A nanobody interface with a PRC-barrel domain

The starting design is a nanobody that lies against a PRC-barrel domain-containing protein from Methanobacterium, mainly through its CDR2 and CDR3 loops and the framework beside them. All structures and changes in binding described here come from computation, not experiment. Residues are numbered sequentially along each chain.

Target sequence: MKVSEFLGKKVLDKNALELGKVSEMDIEPKKGLMESVIISTGEIAIRKNDLVVTSKDIAEVGDYVLLSIDKQTILDRIQEPEEEEPSKKRINLKKSE

Starting nanobody: QVQLQESGGGLVQPGGSLRLSCAASGRTSSNNDDSWFRQAPGKEREFVAVAFSIINMNFYADSVQGRFTVSRDDAKNTVYLQMNSLKPEDTAVYYCAISEPTSPRYTYDYWGQGTQVTVSS

Modelled complex:
Amino acid sequence: MKVSEFLGKKVLDKNALELGKVSEMDIEPKKGLMESVIISTGEIAIRKNDLVVTSKDIAEVGDYVLLSIDKQTILDRIQEPEEEEPSKKRINLKKSE
Amino acid sequence: QVQLQESGGGLVQPGGSLRLSCAASGRTSSNNDDSWFRQAPGKEREFVAVAFSIINMNFYADSVQGRFTVSRDDAKNTVYLQMNSLKPEDTAVYYCAISEPTSPRYTYDYWGQGTQVTVSS
């Protein structure tokens, strides 16, 4: 799958709740780790409402991205500072509109 | 519990090719992140390539981009690294590593023992 095919896909949580669309991917190239997949909820004025998941939270990718977790689990993570300090060199893959 | 075994290393002339294999057993999911790393004597281990299976996308270190290709054969539980246009600086022990969906974020929990690749005239 090309990056352009993945960006913009609609995202559903494990209960088929529509969360938004894939807007960005952050990959740490020196470690080969996918640090985050950013889900835009469509609220342009409030970027803090974007949802963050990792490849470990994705159950299936087809016409939609189906997550293995519910929205509340994602929201609980945003309220907890669990991120390690990011690498100085990161590949940010996003879809411009 | 995942166990990994690399094979396919050896001695090759500059410009040559090798295909490394990483046989995996005990996987709990097909949605792993499968990676290759390498370590030359006296140097830190460095990233080579990764296959993010759930999104079906591959990424490479700049030093190997266009020369190396990572791939998977899910039926055989095997990850491959095709190495073309080999150079002396590619000489290293090559390791495969897997991050499962249940692994802690930002980690590769399972590592092979490594296979030696030597590129020498």
């Amino acid at each position: 799958m090309k990056v352009s095919e993945f960006l913009g896909k609609k995202v559903l949580d494990k209960n088929a709740l529509e969360l938004g669309k894939v807007s960005e991917m952050d990959i740490e190239p020196k470690k080969g780790l996918m640090e985050s997949v950013i889900i835009s909820t469509g609220e342009i004025a409030i970027r803090k409402n974007d949802l963050v998941v990792t490849s470990k939270d994705i159950a299936e990718v087809g016409d939609y991205v189906l997550l293995s977790i519910d929205k509340q689990t994602i929201l609980d993570r945003i309220q907890e500072p669990e991120e390690e300090e990011p690498s100085k060199k990161r590949i940010n893959l996003k879809k411009s509109e | 519990q995942v166990q990994l075994q690399e094979s396919g290393g050896g001695l090759v002339q500059p410009g040559g090719s090798l295909r490394l294999s990483c046989a995996a057993s005990g996987r709990t999911s097909s949605n792993n992140d499968d990676s290759w790393f390498r370590q030359a004597p006296g140097k830190e281990r460095e990233f080579v390539a990764v296959a993010f299976s759930i999104i079906n996308m591959n990424f490479y270190a700049d030093s190997v981009q266009g020369r190396f290709t990572v791939s998977r054969d899910d039926a055989k539980n095997t990850v491959y690294l095709q190495m073309n246009s080999l150079k002396p600086e590619d000489t290293a022990v090559y390791y495969c590593a897997i991050s499962e969906p249940t692994s802690p974020r930002y980690t590769y929990d399972y590592w092979g023992q490594g296979t030696q690749v030597t590129v020498s005239s």

The binder's Phe37, Phe47 and Val50 cover the target's Lys30 to Gly32. CDR2 lays Phe52, Ile54, Ile55, Met57 and Phe59 across a largely hydrophobic surface that includes target Val3, Phe6, Met25, Ile27, Met34 and Ile58. CDR3 adds hydrogen bonds to target Gly32, Glu35 and Lys56.

The first design mutates the binder's phenylalanine 52 to tryptophan and tyrosine 106 to asparagine. Phe52 rests against target Ile27, Leu33 and Met34, while Tyr106 lies on target Glu35 and bonds to its backbone. The pair is predicted to strengthen binding greatly, and both mutations are kept. Trp52 contacts target Met25, Ile27, Gly32 and Met34 and hydrogen-bonds to the Gly32 backbone; Asn106 meets target Leu33 and bonds to the Met34 backbone. These main-chain bonds may outweigh contacts lost at target Ser55 and Lys56, though neither mutation can be credited alone.

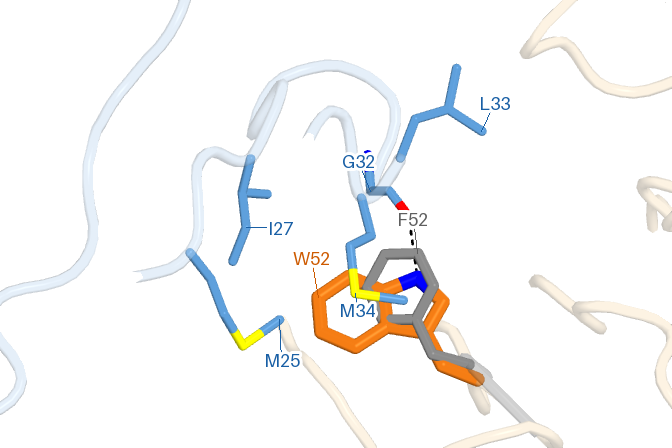
Phenylalanine 52 to tryptophan near target Ile27, Gly32 and Met34, with the old side chain gray, the new one orange and target residues blue. These views use one predicted model apiece and draw its polar contacts as dashes; the description keeps to bonds found in a majority of the models.

The next design changes isoleucine 55 to leucine and proline 101 to tyrosine. Ile55 touches target Phe6, Met25 and Met34, whereas Pro101 only grazes target Lys56. This design ranks higher and becomes the best design so far. Leu55 retains just the Phe6 contact, but Tyr101 lies along target Lys56 and hydrogen-bonds to the backbones of Lys56 and Ile58. The tyrosine's reach is a plausible explanation, although its effect is not isolated.

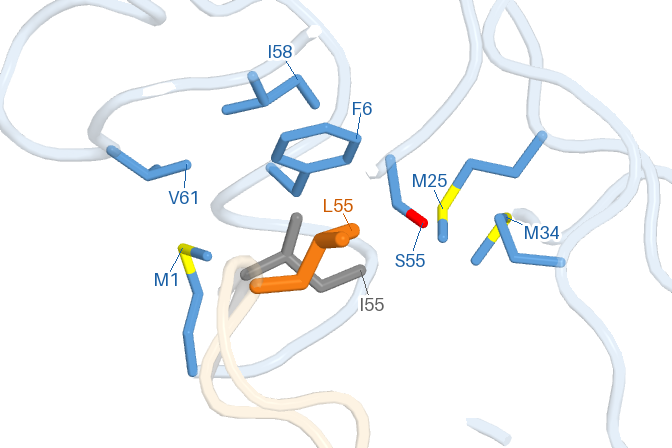
Isoleucine 55 to leucine, with target Phe6, Met25 and Met34.

Isoleucine 54 to asparagine is then combined with glutamate 100 to alanine. Ile54 sits against target Ile58, and the backbone of Glu100 bonds to target Lys56. The modelled interaction gets weaker, so the pair is dropped. Asn54 still touches Ile58 and bonds to its backbone, but Tyr101 loses its own bond there and Ala100 scarcely reaches Lys56. The cost could lie in a less hydrophobic position 54 or in removing a negative charge near the lysine.

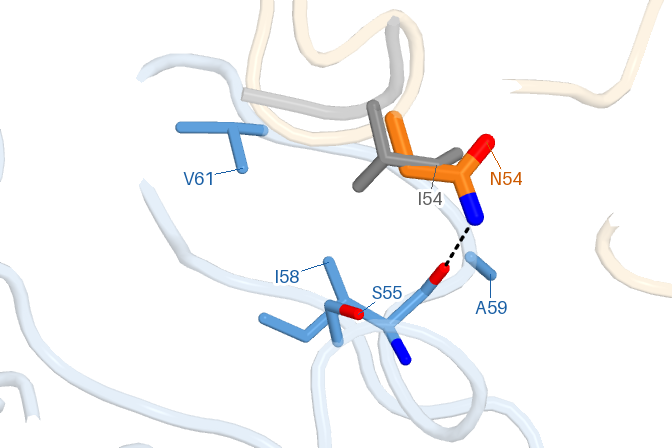
Isoleucine 54 to asparagine, with target Ser55, Ile58, Ala59 and Val61.

In CDR1, aspartate 33 to tyrosine replaces a residue with no stable target contact. The design ranks far worse and is discarded. Yet Tyr33 touches target Leu33, Met34 and Ser55, with hydrogen bonds to Ser55 and the Met34 backbone, while binder Phe59 loses target Pro29. The contacts do not explain so large a decline, and show that a fuller interface need not rank better.

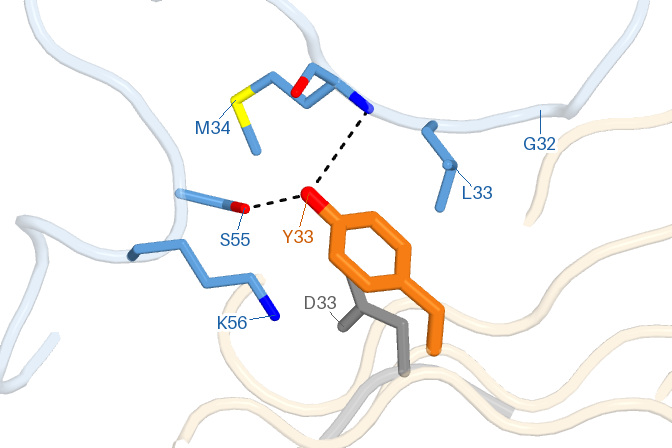
Aspartate 33 to tyrosine, with target Leu33, Met34 and Ser55.

Another design mutates asparagine 106 to leucine and threonine 107 to asparagine. Asn106 contacts target Leu33 and the Met34 backbone, and Thr107 brushes Leu33. It underperforms in silico and is set aside. Leu106 rests on target Leu33 and Glu35, while Asn107 makes only glancing contact. A leucine side chain cannot hydrogen-bond to Met34, which may account for the decline, together with the loss of Tyr101's bond to target Ile58.

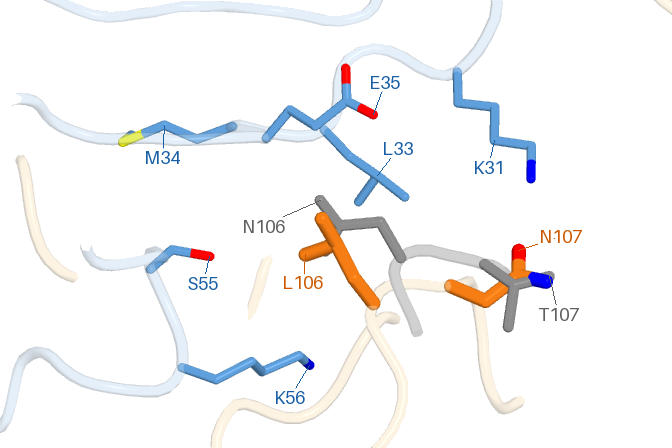
Asparagine 106 to leucine and threonine 107 to asparagine, with target Lys31, Leu33, Met34 and Glu35.

Methionine 57 to tyrosine alters a side chain nestled among target Val3, Phe6 and Met25. This mutation is predicted to weaken binding sharply, and methionine stays. Tyr57 keeps only Val3, and Tyr101 loses contacts with target Lys56 and Ile58. A flexible, nonpolar chain probably follows this hydrophobic patch better than a rigid ring with a polar tip.

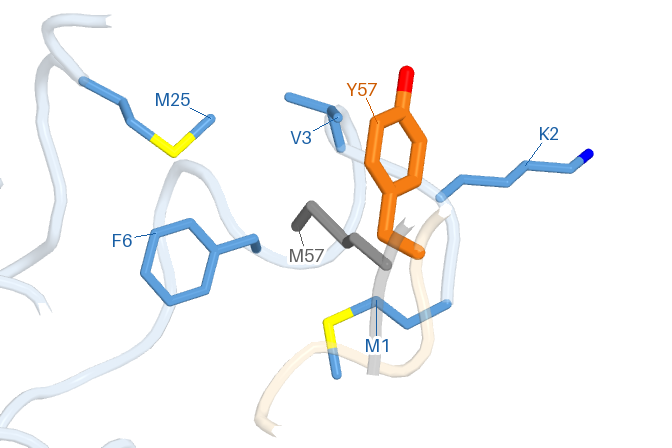
Methionine 57 to tyrosine, with target Val3, Phe6 and Met25.

Tyrosine 108 to isoleucine changes a CDR3 residue that lies on target Lys31 and Leu33 and hydrogen-bonds to the backbones of Lys31 and Gly32. The design ranks much lower and is not retained. Ile108 hardly reaches Lys31 or Leu33, and binder Phe59 loses target Pro29 and Gly32. Hydrophobicity alone seems insufficient here, since isoleucine has neither the ring's length nor its hydroxyl.

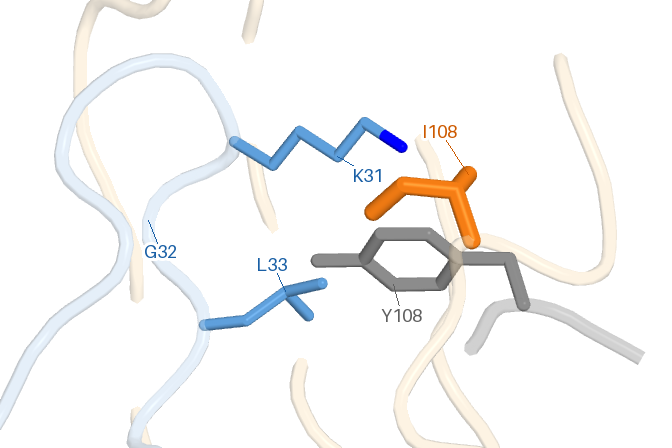
Tyrosine 108 to isoleucine, with target Lys31, Gly32 and Leu33.

Glutamate 100 to glutamine neutralizes a residue whose backbone bonds to target Lys56. The result ranks worse, so glutamate remains. Gln100 preserves that bond, but neighbouring Tyr101 loses its packing against Lys56 and its bond to target Ile58. Because the two side chains are similar in size, the likely difference is the acid's attraction to the lysine, which may help position the loop.

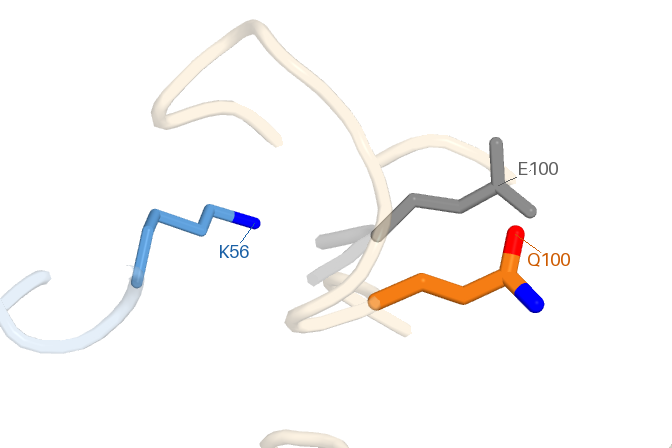
Glutamate 100 to glutamine, with target Lys56.

The next design mutates the binder's asparagine 31 to lysine, at a CDR1 position with no persistent target contact. It outperforms the best design so far in silico and takes its place. The new lysine only skims target Ala59, so direct contacts offer little explanation. Longer-range attraction to acidic target residues is one possibility.

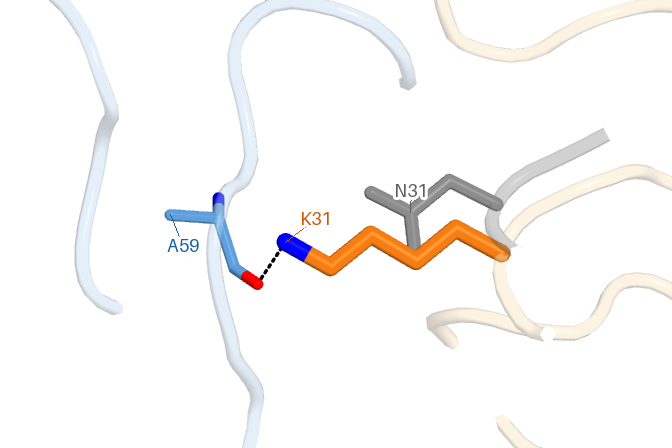
Asparagine 31 to lysine, with target Ala59.

On this background, threonine 107 to valine accompanies tyrosine 108 to valine. Thr107 lightly touches target Leu33, while Tyr108 engages target Lys31 to Leu33. The modelled interaction becomes much weaker, and neither mutation is kept. Neither valine holds a stable contact, and Tyr101 again loses its packing on target Lys56 and its bond to Ile58. Given the earlier isoleucine result, removal of Tyr108 is the likelier cause.

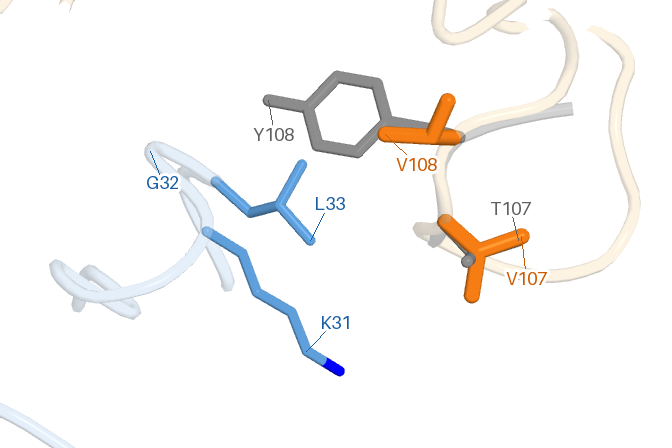
Threonine 107 to valine and tyrosine 108 to valine, with target Lys31, Gly32 and Leu33.

Asparagine 56 to glycine is paired with threonine 102 to serine. Asn56 bonds to target Met1 backbone to backbone, and Thr102 has no lasting contact. The ranking is essentially unchanged, and the best design so far stands. Gly56 makes the same bond and Ser102 remains unengaged, suggesting that neither original side chain contributes much.

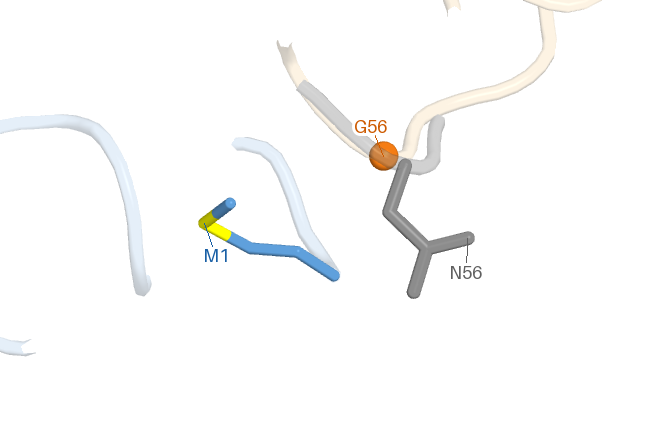
Asparagine 56 to glycine, with target Met1.

A further design changes asparagine 56 to tryptophan and serine 103 to glutamate. The original residues bond through their backbones to target Met1 and Lys56, respectively. It ranks far lower and is dropped. Both bonds survive, so the contacts leave the decline unexplained. The bulk of tryptophan or an added negative charge near binder Glu100 might be responsible.

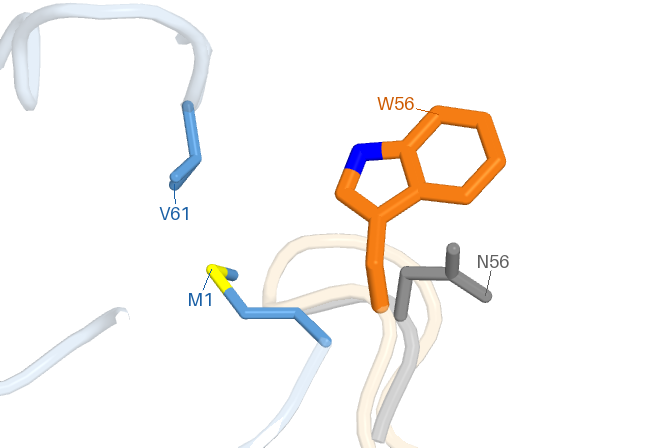
Asparagine 56 to tryptophan, with target Met1 and Val61.

Threonine 28 to isoleucine comes with glutamate 100 to lysine. Thr28 has no regular target partner, and Glu100 has its backbone bond to target Lys56. Together they are predicted to weaken binding and are not carried forward. Ile28 stays unengaged and Lys100 keeps the bond. Although Ile54 and Ser99 gain contacts, Tyr101 and Ser103 lose interactions around target Lys56 and Ile58. The result fits the preference for negative charge at position 100 suggested by alanine and glutamine.

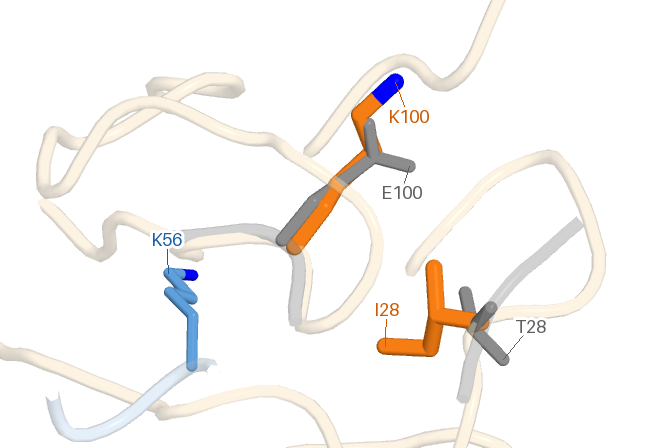
Glutamate 100 to lysine and threonine 28 to isoleucine, with target Lys56.

Serine 103 to asparagine and arginine 105 to tyrosine replace residues whose backbones both bond to target Lys56. The design ranks lower and is set aside. Asn103 merely grazes Lys56, Tyr105 has no stable contact, and Tyr108 loses its bond to target Gly32. Although Tyr101 gains a bond to the Lys56 backbone, the new side chains may shift CDR3 into a less suitable shape.

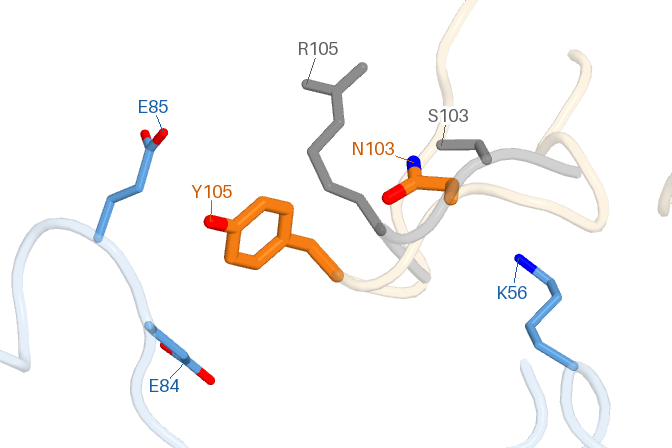
Serine 103 to asparagine and arginine 105 to tyrosine, with target Lys56, Glu84 and Glu85.

Arginine 105 to glutamate is tried with threonine 107 to valine. Arg105 bonds through its backbone to target Lys56, and Thr107 brushes target Leu33. This pair underperforms in silico and is discarded. Glu105 loses the bond, while Val107 keeps a marginal contact. As with tyrosine at 105, altered loop shape or the missing positive charge could matter, but neither design isolates the position.

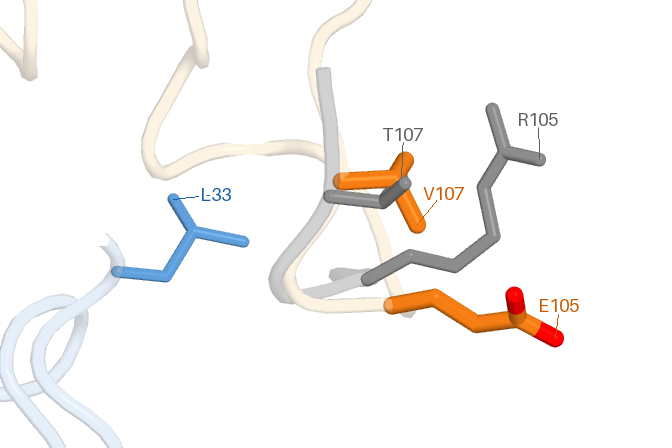
Arginine 105 to glutamate and threonine 107 to valine, with target Leu33.

Another design mutates phenylalanine 59 to proline and tyrosine 101 to phenylalanine. Phe59 covers target Ile27, Pro29 and Gly32; Tyr101 lies against target Lys56 and Ile58 and bonds to the latter's backbone. The design ranks far worse and is dropped. It cannot be placed reliably on the target, so its contacts are unknown. Proline removes an aromatic surface and may distort the binder's strand, while phenylalanine lacks tyrosine's hydroxyl, and either could contribute.

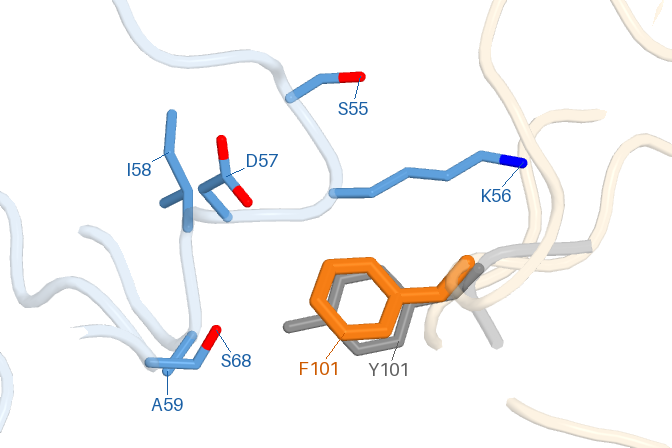
Tyrosine 101 to phenylalanine, superimposed on the earlier design's pose, with target Lys56, Asp57 and Ile58.

Serine 53 to glycine affects a CDR2 residue without sustained target contact. The modelled interaction is about as strong as before, and serine is retained. Gly53 is likewise unengaged, which probably explains the tolerance, even though Tyr108 loses its bond to target Gly32.

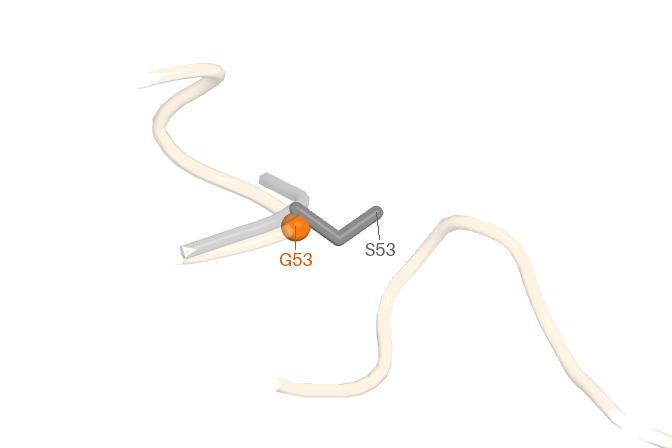
Serine 53 to glycine, with no target residue near enough to be drawn.

The best design overall carries asparagine 31 to lysine, phenylalanine 52 to tryptophan, isoleucine 55 to leucine, proline 101 to tyrosine and tyrosine 106 to asparagine. It ranks far better than the start, and its interface is predicted with confidence.

Final nanobody: QVQLQESGGGLVQPGGSLRLSCAASGRTSSKNDDSWFRQAPGKEREFVAVAWSILNMNFYADSVQGRFTVSRDDAKNTVYLQMNSLKPEDTAVYYCAISEYTSPRNTYDYWGQGTQVTVSS

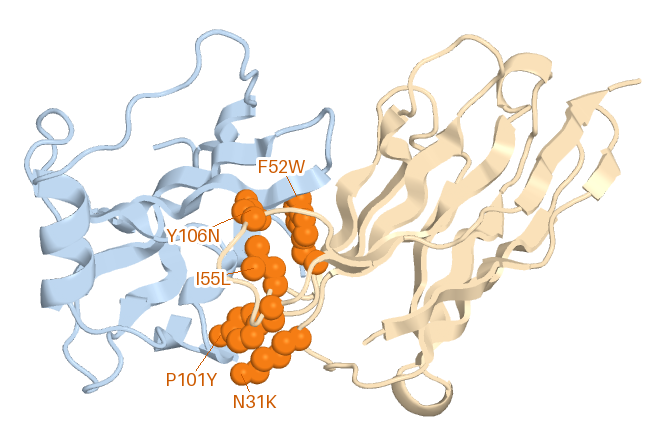
The whole final complex, with the target pale blue, the binder pale orange and side chains that differ from the start as orange spheres.

Against this target, the predictions favor hydrophobic packing combined with hydrogen bonds to exposed backbone. Along target Lys30 to Met34, the binder's Phe37, Phe47 and Val50 supply nonpolar cover, while Trp52, Asn106 and Tyr108 both pack and bond to the main chain. The patch formed by target Val3, Phe6, Met25 and Ile27 suits flexible Met57 flanked by Leu55 and Phe59. Around target Lys56 and Ile58, the favored arrangement has nonpolar Ile54, acidic Glu100 and Tyr101, with Ser103 and Arg105 providing backbone bonds. Single mutations support Met57, Glu100, Tyr108 and the binder's peripheral Lys31 most directly; the other preferences rest on paired mutations or modelled contacts.

The predictions tolerate glycine at binder positions 53 and 56. They disfavor shorter aliphatic residues at 108, tyrosine at 33 or 57, and loss of the negative charge at 100, and more tentatively they argue against replacing the residues at 103, 105 and 106 that hold CDR3 against the target.